Q: How does an antibody grip a surface made largely of strands, where greasy side chains lie among charged ones and backbone groups need hydrogen-bond partners? That is the problem at this site on a helix-turn-helix domain-containing protein from Campylobacter.

The target sequence is: MITKSQAKHSLELVASLLVKNGKVSFLEIFGEYGVRGLAQRIKELREIGFNIATFSVRGNCIYELIKAPKEHEKLIAQYRINLAKKRKIRKEFLSA

The starting antibody Fv is: VH: EVTLKESGPALVKPTQTLTLTCTFSGFSLATDKVDAGWIRQPPGKALEWLANILSNDDKLYNPSLKNRLTISKDTSKNQVVLTMTNMDPVDTATYYCARVPKGNFDVWGQGTMVTVSS VL: DIQMTQSPSSLSASVGDRVTITCLASEDIFNNLAWYQQKPGKAPKLLIYAADTLQSGVPSRFSGSGSGTDYTLTISSLQPEDFATYYCQQVLTMPLTFGGGTKVEIK

Folding the sequences together gives this model.
């Protein structure tokens, strides 16, 4: 389980809250953790293989974890490594 | 073992308000974090979702019916209540309550048939 | 709203046959799909959630597959007790919507 002080990326934080609590909401994540772009994090988790439902109650978006993929922590770590590689390659290309 | 049982009138006249009660056994609405919902099925037809009430008391309604539906829970009686106004013969259906632990309806009540007729 | 279209609306098959039921969503539902079995006069029973995960106590002859908009329920060897109507349901977003049902009759 990743604590707030141990989370180095909002993707890891959102995933840990979904696994721990079953749900996250826009108001909770922004108000308590200062995380922006919750919808983008949910999109990324779906690409990784998380089954996440979306509901809206009085303008507050609620995301509910239905099922996490096996070894989801490793999958998130690999996703972040791949993203960092893409950013490095693009930076080198543009600098040439 | 978790069971749900619907109760309410079998016959309702057009324009009247229907009140249905779902009683949970083997589970506590007061202390357990579980969502609940209502689904109906007209005779010989498909299932139609009506409303969910979340464990934090947030309410979700089918927008095609939202002005007619009210869902609530009474944790002291371990019950979830659905109220539907302005009943019409087309609302004749079996009404089910169900438990919603992770977005899916995993335990259903037996259903109660409600006929709307003059 | 996300529309769920089931096919066929009914089918007849013999005990031992492999039965396949199709569910199409009007947009990508990211495997947020459930399958229910309903026998006459009874409440529906959850068979499969998350497109391919069997609910506890469901026989292994039932399986789910698919992705995106196209999903399938398969019964690998039809049994007499599988005579029922089957419904798919998307659980991605509100309103929650069901397919029209597929009635499976034993020949």
């Amino acid at each position: 389980m990743i604590t707030k002080s141990q989370a180095k990326h909002s993707l890891e934080l959102v995933a840990s809250l979904l696994v721990k609590n079953g749900k996250v909401s826009f108001l909770e994540i922004f108000g308590e953790y200062g995380v922006r772009g919750l919808a983008q994090r949910i999109k990324e988790l779906r690409e990784i293989g998380f089954n996440i439902a979306t509901f809206s109650v009085r303008g507050n978006c609620i995301y509910e974890l239905i099922k996490a993929p096996k070894e989801h922590e490793k999958l998130i770590a690999q996703y972040r490594i791949n993203l960092a590689k893409k950013r490095k390659i693009r930076k080198e290309f543009l600098s040439a | 073992e978790v069971t749900l049982k619907e109760s309410g009138p079998a016959l309702v006249k057009p324009t009247q308000t229907l009140t249905l009660t779902c009683t949970f056994s083997g589970f506590s609405l007061a202390t357990d974090k579980v969502d609940a919902g209502w689904i109906r099925q007209p005779p010989g037809k498909a299932l139609e979702w009506l409303a969910n009430i979340l464990s934090n008391d947030d309410k979700l309604y089918n927008p095609s019916l939202k002005n007619r539906l009210t869902i609530s829970k009474d944790t002291s009686k371990n019950q979830v209540v659905l109220t539907m106004t302005n009943m019409d013969p087309v609302d004749t259906a079996t009404y089910y309550c169900a438990r919603v632990p992770k977005g899916n309806f995993d335990v259903w009540g037996q259903g109660t048939m409600v006929t709307v007729s003059s | 709203d996300i529309q769920m279209t089931q096919s066929p609306s009914s089918l007849s098959a013999s005990v031992g046959d492999r039965v396949t039921i199709t569910c199409l969503a009007s947009e990508d539902i990211f495997n947020n799909l459930a399958w229910y079995q309903q026998k006459p006069g009874k409440a529906p029973k959850l068979l499969i959630y998350a497109a391919d995960t069997l609910q506890s106590g469901v026989p292994s002859r039932f399986s789910g597959s698919g992705s995106g908009t196209d999903y399938t329920l398969t019964i690998s060897s039809l049994q007499p007790e599988d005579f029922a109507t089957y419904y798919c349901q998307q659980v991605l977003t509100m309103p929650l919507t069901f397919g029209g049902g597929t009635k499976v009759e034993i020949k």

A: It has to cover the nonpolar surface without stranding polar groups away from water. All the complexes here are computer models, and the binding outcomes are predicted from them, not measured. Numbering is sequential along each chain, with H: and L: marking the antibody's heavy and light chains. Target residues have no prefix.

Q: Each round is compared with the baseline, the best design so far. What does G to L at position H:103 do?

A: It is predicted to improve binding greatly and becomes the baseline. This CDR-H3 glycine only grazes E64, whereas leucine rests against F55 and I66, and neighboring H:K102 now reaches I66 too. Covering that hydrophobic patch apparently outweighs a lost salt bridge between H:D35 and K23.

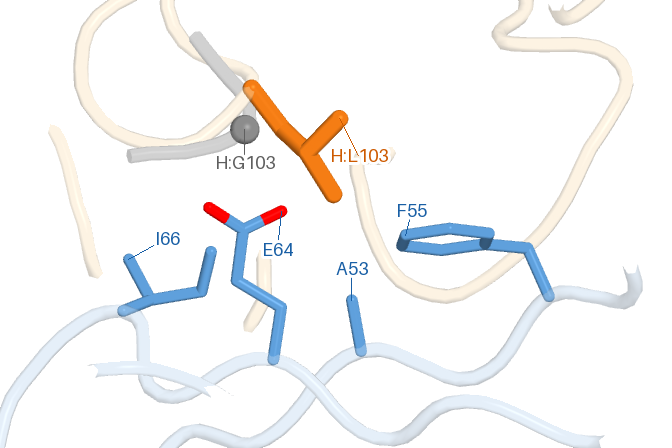
G to L at position H:103, with the old residue gray, the new one orange, and target residues A53, F55, E64 and I66 blue. In every panel, a dashed line is a polar contact in that particular model; a bond that most other predictions lack is treated as absent in the text.

Q: What about D to F at position H:58, in CDR-H2?

A: The predicted effect is strongly negative, so aspartate stays. In the baseline it touches V57 and forms a salt bridge with R58. Phenylalanine cannot pair with that charge, a plausible cost, though the variant's pose is too uncertain to interpret.

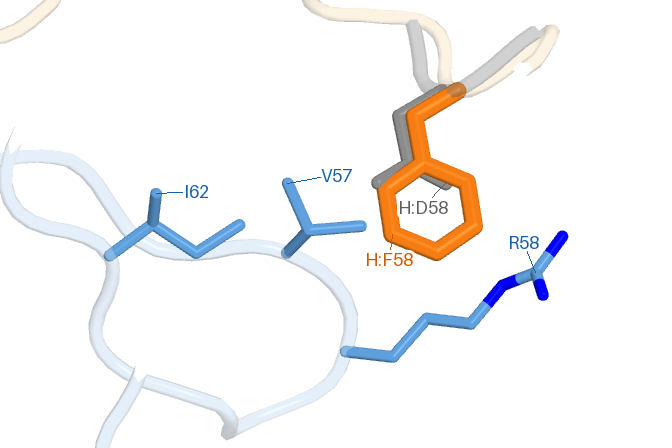
D to F at position H:58, beside target V57, R58 and I62.

Q: And N to F at position L:32, in CDR-L1?

A: It scores far below the baseline and is dropped. Asparagine lies against N51 and hydrogen-bonds to the backbone of I52. No reliable pose emerges for the variant, but a phenyl ring cannot supply that bond.

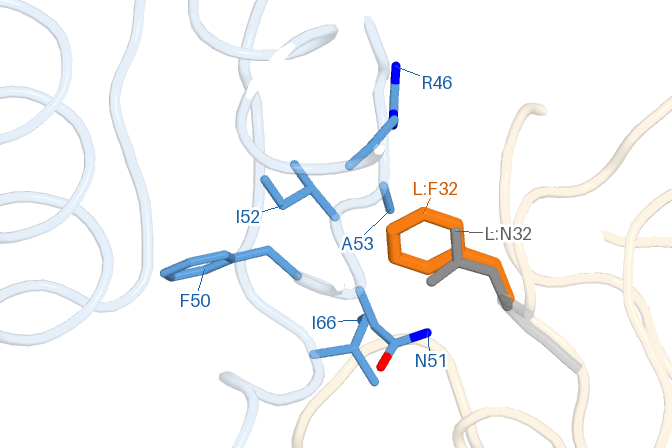
N to F at position L:32, overlaid on the baseline pose near target N51, I52 and I66.

Q: Suppose N to Y at position L:31 comes with N to Y at position L:32?

A: The pair is expected to reduce affinity sharply, and neither mutation is kept. The baseline has a backbone hydrogen bond from L:N31 to N51, alongside the contacts of L:N32. The tyrosines cannot be placed with confidence, and this round cannot separate their effects.

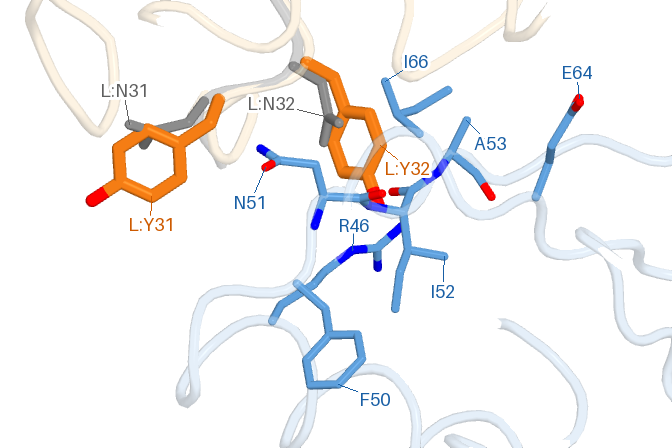
N to Y at positions L:31 and L:32, overlaid on the baseline pose near target N51, I52 and I66.

Q: What does N to Y at position L:32 do alone?

A: It is predicted to impair binding severely, so asparagine remains. The pose is again uncertain. Since tyrosine's hydroxyl offers no rescue, the spot beside N51 and I52 probably needs a compact polar group.

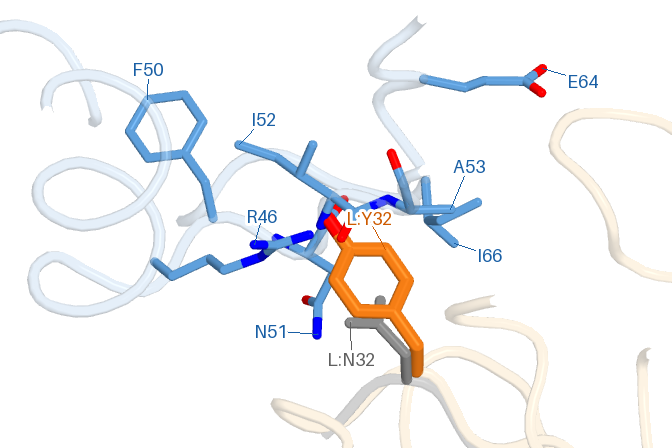
N to Y at position L:32, overlaid on the baseline pose near target N51, I52 and A53.

Q: How does D to N at position H:58 fare?

A: It scores below the baseline and is set aside. Asparagine has nearly the same shape and still touches V57, but the salt bridge to R58 disappears. That suggests the charge itself matters.

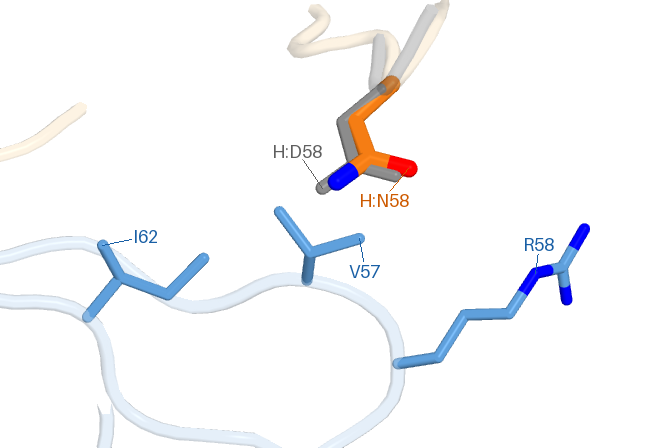
D to N at position H:58, with target V57, R58 and I62.

Q: And N to Q at position L:31?

A: Predicted binding is essentially unchanged, and the baseline stands. Both residues make the backbone hydrogen bond to N51, which seems indifferent to a slightly longer side chain.

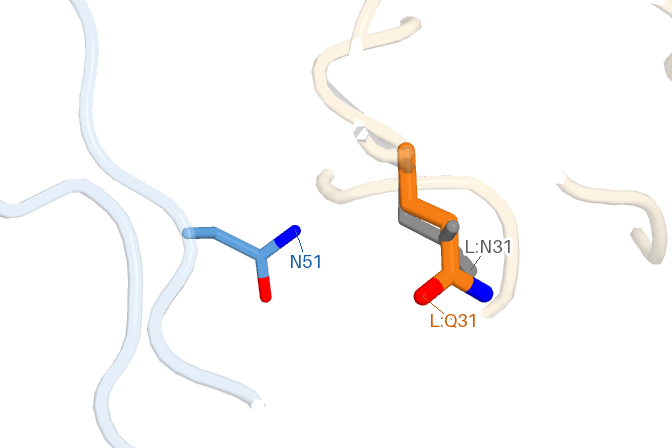
N to Q at position L:31, next to target N51.

Q: What happens with L to F at position H:60, in CDR-H2?

A: It is predicted to diminish binding greatly, so leucine stays. In this baseline leucine contacts F55, while phenylalanine contacts both F55 and V57. The contacts do not explain the loss.

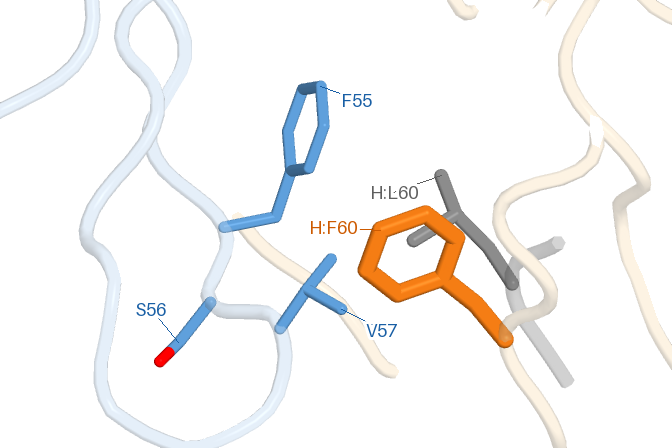
L to F at position H:60, near target F55, S56 and V57.

Q: How about L to M at position H:103 together with M to F at position L:94?

A: The combination is expected to enhance affinity, and both mutations enter the baseline. Methionine keeps leucine's contacts with F55 and I66 and adds A53 and E64, perhaps because its flexible chain follows the surface. In CDR-L3, L:F94 meets F55 as its predecessor does. Elsewhere, L:N32 gains contact with I66 and L:F30 loses a backbone hydrogen bond to N51. Neither mutation can be credited alone.

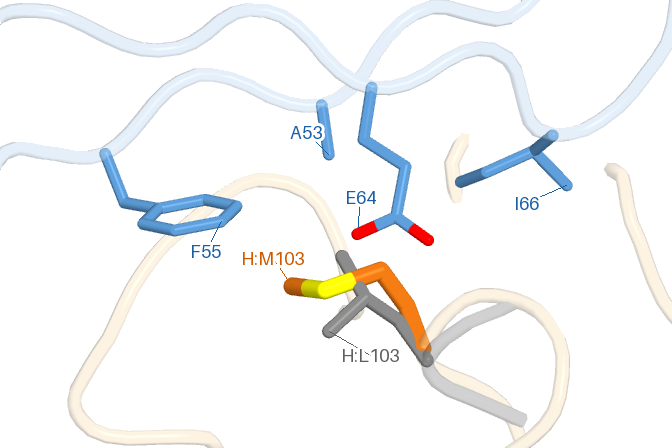
L to M at position H:103, among target A53, F55, E64 and I66.

Q: What does L to Q at position L:92 bring?

A: It is predicted to boost binding and is carried forward. This CDR-L3 residue bonds to T54 backbone to backbone, before and after. A new hydrogen bond appears between L:N32 and N51, so the benefit may be indirect.

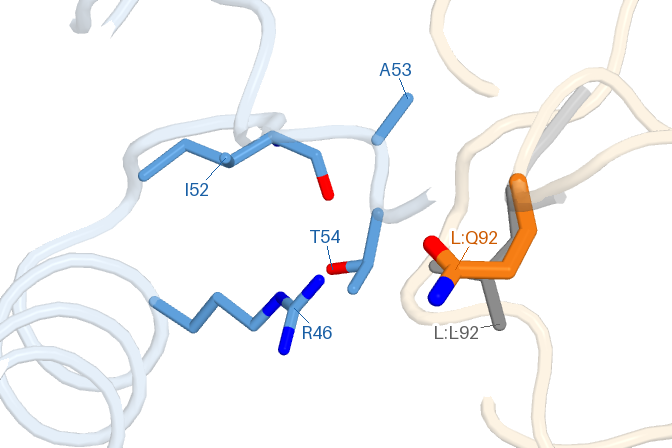
L to Q at position L:92, near target R46, I52, A53 and T54.

Q: And next door, T to Y at position L:93?

A: The predicted effect is strongly negative, so threonine stays. Its hydrogen bond to the T54 backbone gives way to simple packing against T54. Although L:Q92 gains a hydrogen bond to T54, H:M103 loses contact with F55, hinting that the ring disturbs the wider fit.

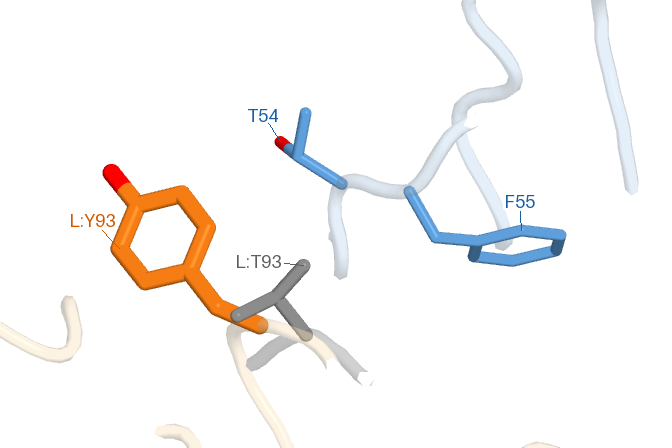
T to Y at position L:93, beside target T54 and F55.

Q: What about T to V at position L:93?

A: It scores below the baseline and is not kept. Valine resembles threonine in shape but has a methyl in place of the hydroxyl, and it only brushes T54. The missing hydrogen bond is the likely cost.

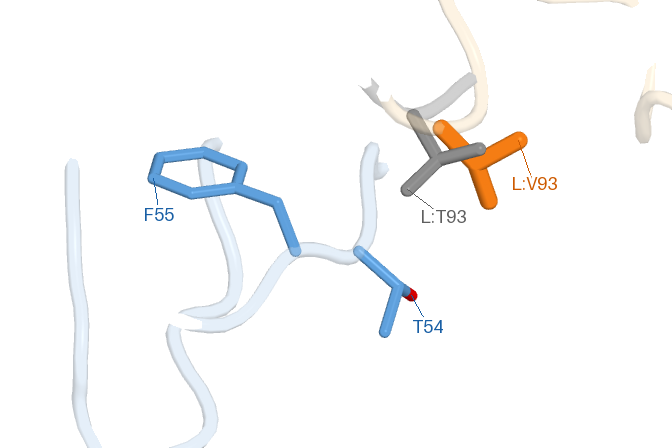
T to V at position L:93, with target T54 and F55.

Q: And T to D at position L:93?

A: That is expected to reduce affinity, so the baseline holds. Aspartate hardly reaches T54 or F55, the bond to the T54 backbone is gone, and L:N32 loses its bond to N51. Polarity alone seems insufficient, and all three replacements point to a need for a hydroxyl on a short side chain.

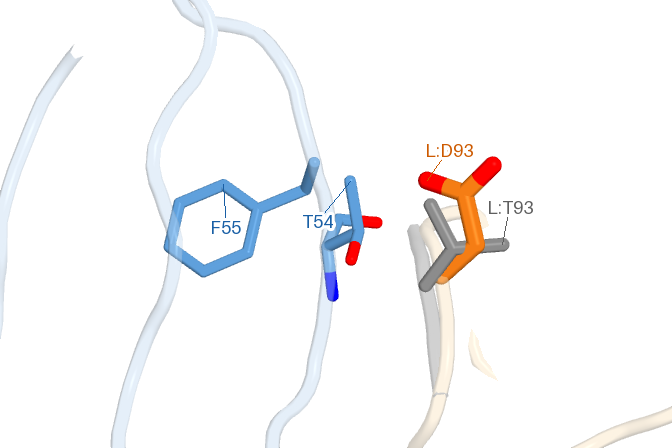
T to D at position L:93, near target T54 and F55.

Q: What comes of F to W at position L:30 with Y to D at position L:49?

A: Together they are predicted to impair binding and are dropped. In CDR-L1, tryptophan retains the contact with helix residue R46, adds E47 and restores the backbone bond to N51. Framework residue L:Y49 skims I66 and K67, whereas aspartate makes no lasting contact. Packing of L:A50 against N51 and L:T53 against K67 also disappears. The tyrosine may support those CDR-L2 residues, but either mutation could be responsible.

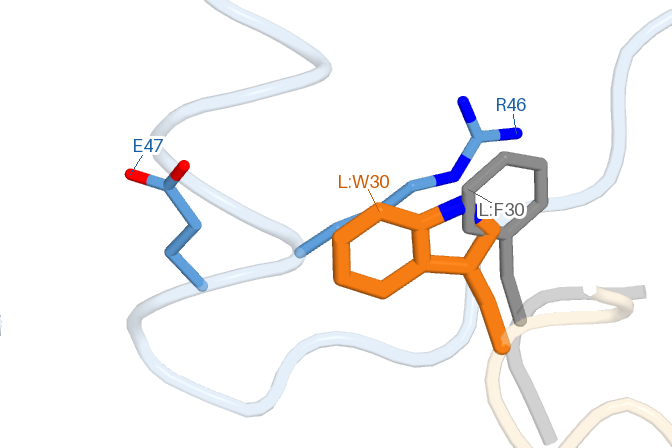
F to W at position L:30, beside target R46 and E47.

Q: What does D to R at position H:58 do?

A: It scores far below the baseline, which keeps aspartate. Arginine forfeits the salt bridge and only grazes V57, N60 and I62, while H:L54 loses contact with F55. A positive charge near R58 is probably unwelcome.

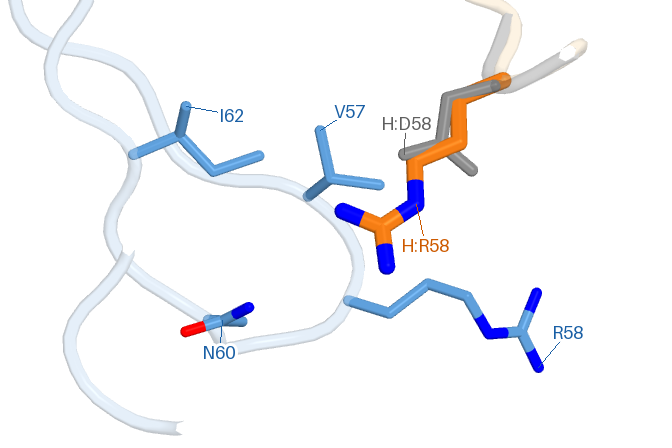
D to R at position H:58, near target V57, R58, N60 and I62.

Q: How do Y to F at position L:49 and T to R at position L:53 fare together?

A: The predicted effect is negative, and neither is retained. Phenylalanine, like tyrosine, has only glancing contact with the target. Arginine still lies against K67 but replaces threonine's hydrogen bond with a nearby like charge. L:N31 loses its backbone bond to N51, and L:A50 leaves N51 and K67. Repulsion is a plausible cause, though it is not isolated here.

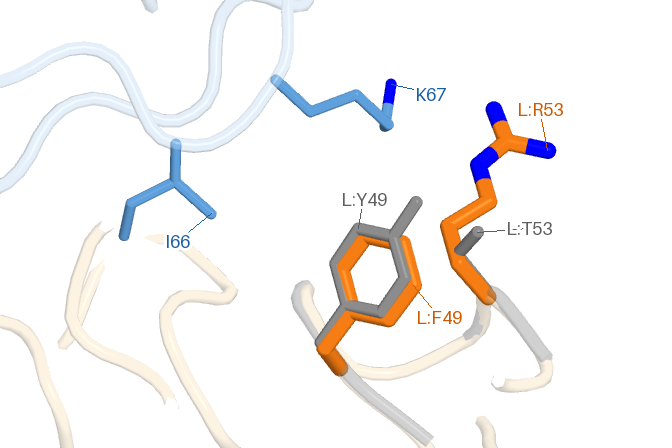
Y to F at position L:49 and T to R at position L:53, with target I66 and K67.

Q: And D to W at position H:58 with T to W at position L:53?

A: The pair is predicted to diminish binding, leaving the baseline in place. H:W58 touches V57 and I62, and L:W53 touches K67 and K70, but the salt bridge to R58 and the hydrogen bond to K67 vanish. Broader packing apparently does not repay those losses.

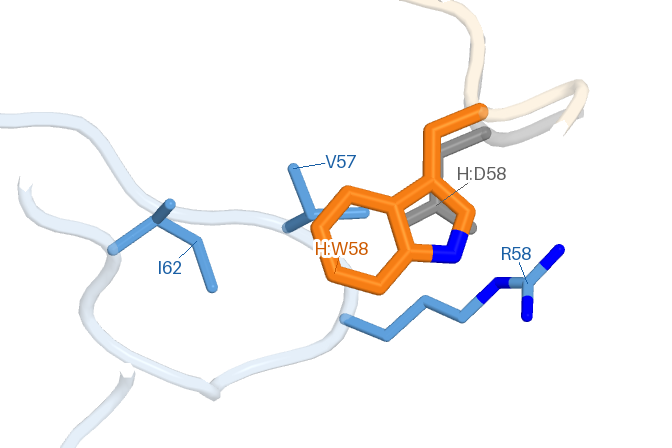
D to W at position H:58, beside target V57, R58 and I62.

Q: Which design ranks highest overall?

A: It is the one carrying H:M103, L:Q92 and L:F94, which is predicted to bind far better than the start and has a confidently modeled interface.

Its sequence is: VH: EVTLKESGPALVKPTQTLTLTCTFSGFSLATDKVDAGWIRQPPGKALEWLANILSNDDKLYNPSLKNRLTISKDTSKNQVVLTMTNMDPVDTATYYCARVPKMNFDVWGQGTMVTVSS VL: DIQMTQSPSSLSASVGDRVTITCLASEDIFNNLAWYQQKPGKAPKLLIYAADTLQSGVPSRFSGSGSGTDYTLTISSLQPEDFATYYCQQVQTFPLTFGGGTKVEIK

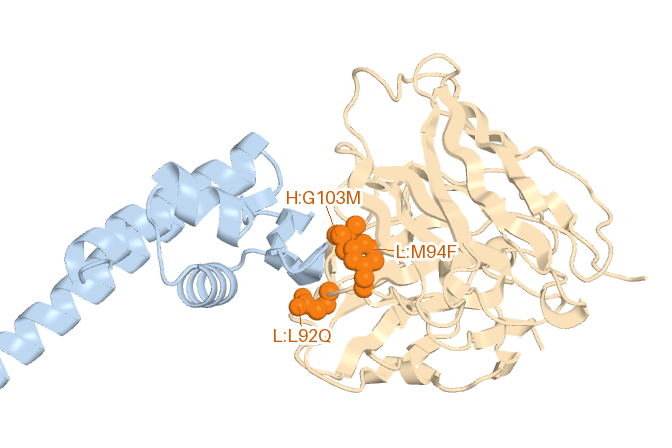
The whole final complex, with the target pale blue, the binder pale orange and side chains that differ from the start as orange spheres.

Q: So what does this target want from a binder?

A: The predictions favor a hydrophobic center over F55 and I66. That means leucine or methionine rather than glycine at H:103, with H:L54, H:L60 and L:F94 gathered around F55. The support for H:M103 and L:F94 comes only as a pair.

Around that center, they favor short polar side chains: aspartate at H:58 for R58, asparagine at L:32 for N51 and the I52 backbone, and threonine at L:93 for the T54 backbone. Threonine at L:53 appears to suit K67, on evidence from paired mutations only. Glutamine is preferred to leucine at L:92, while L:31 accepts either asparagine or glutamine.

They argue against aromatic rings at L:32, L:93, H:58 and H:60, against positive charge facing R58 and probably K67, and against trading a well-placed hydrogen bond or salt bridge for bulk.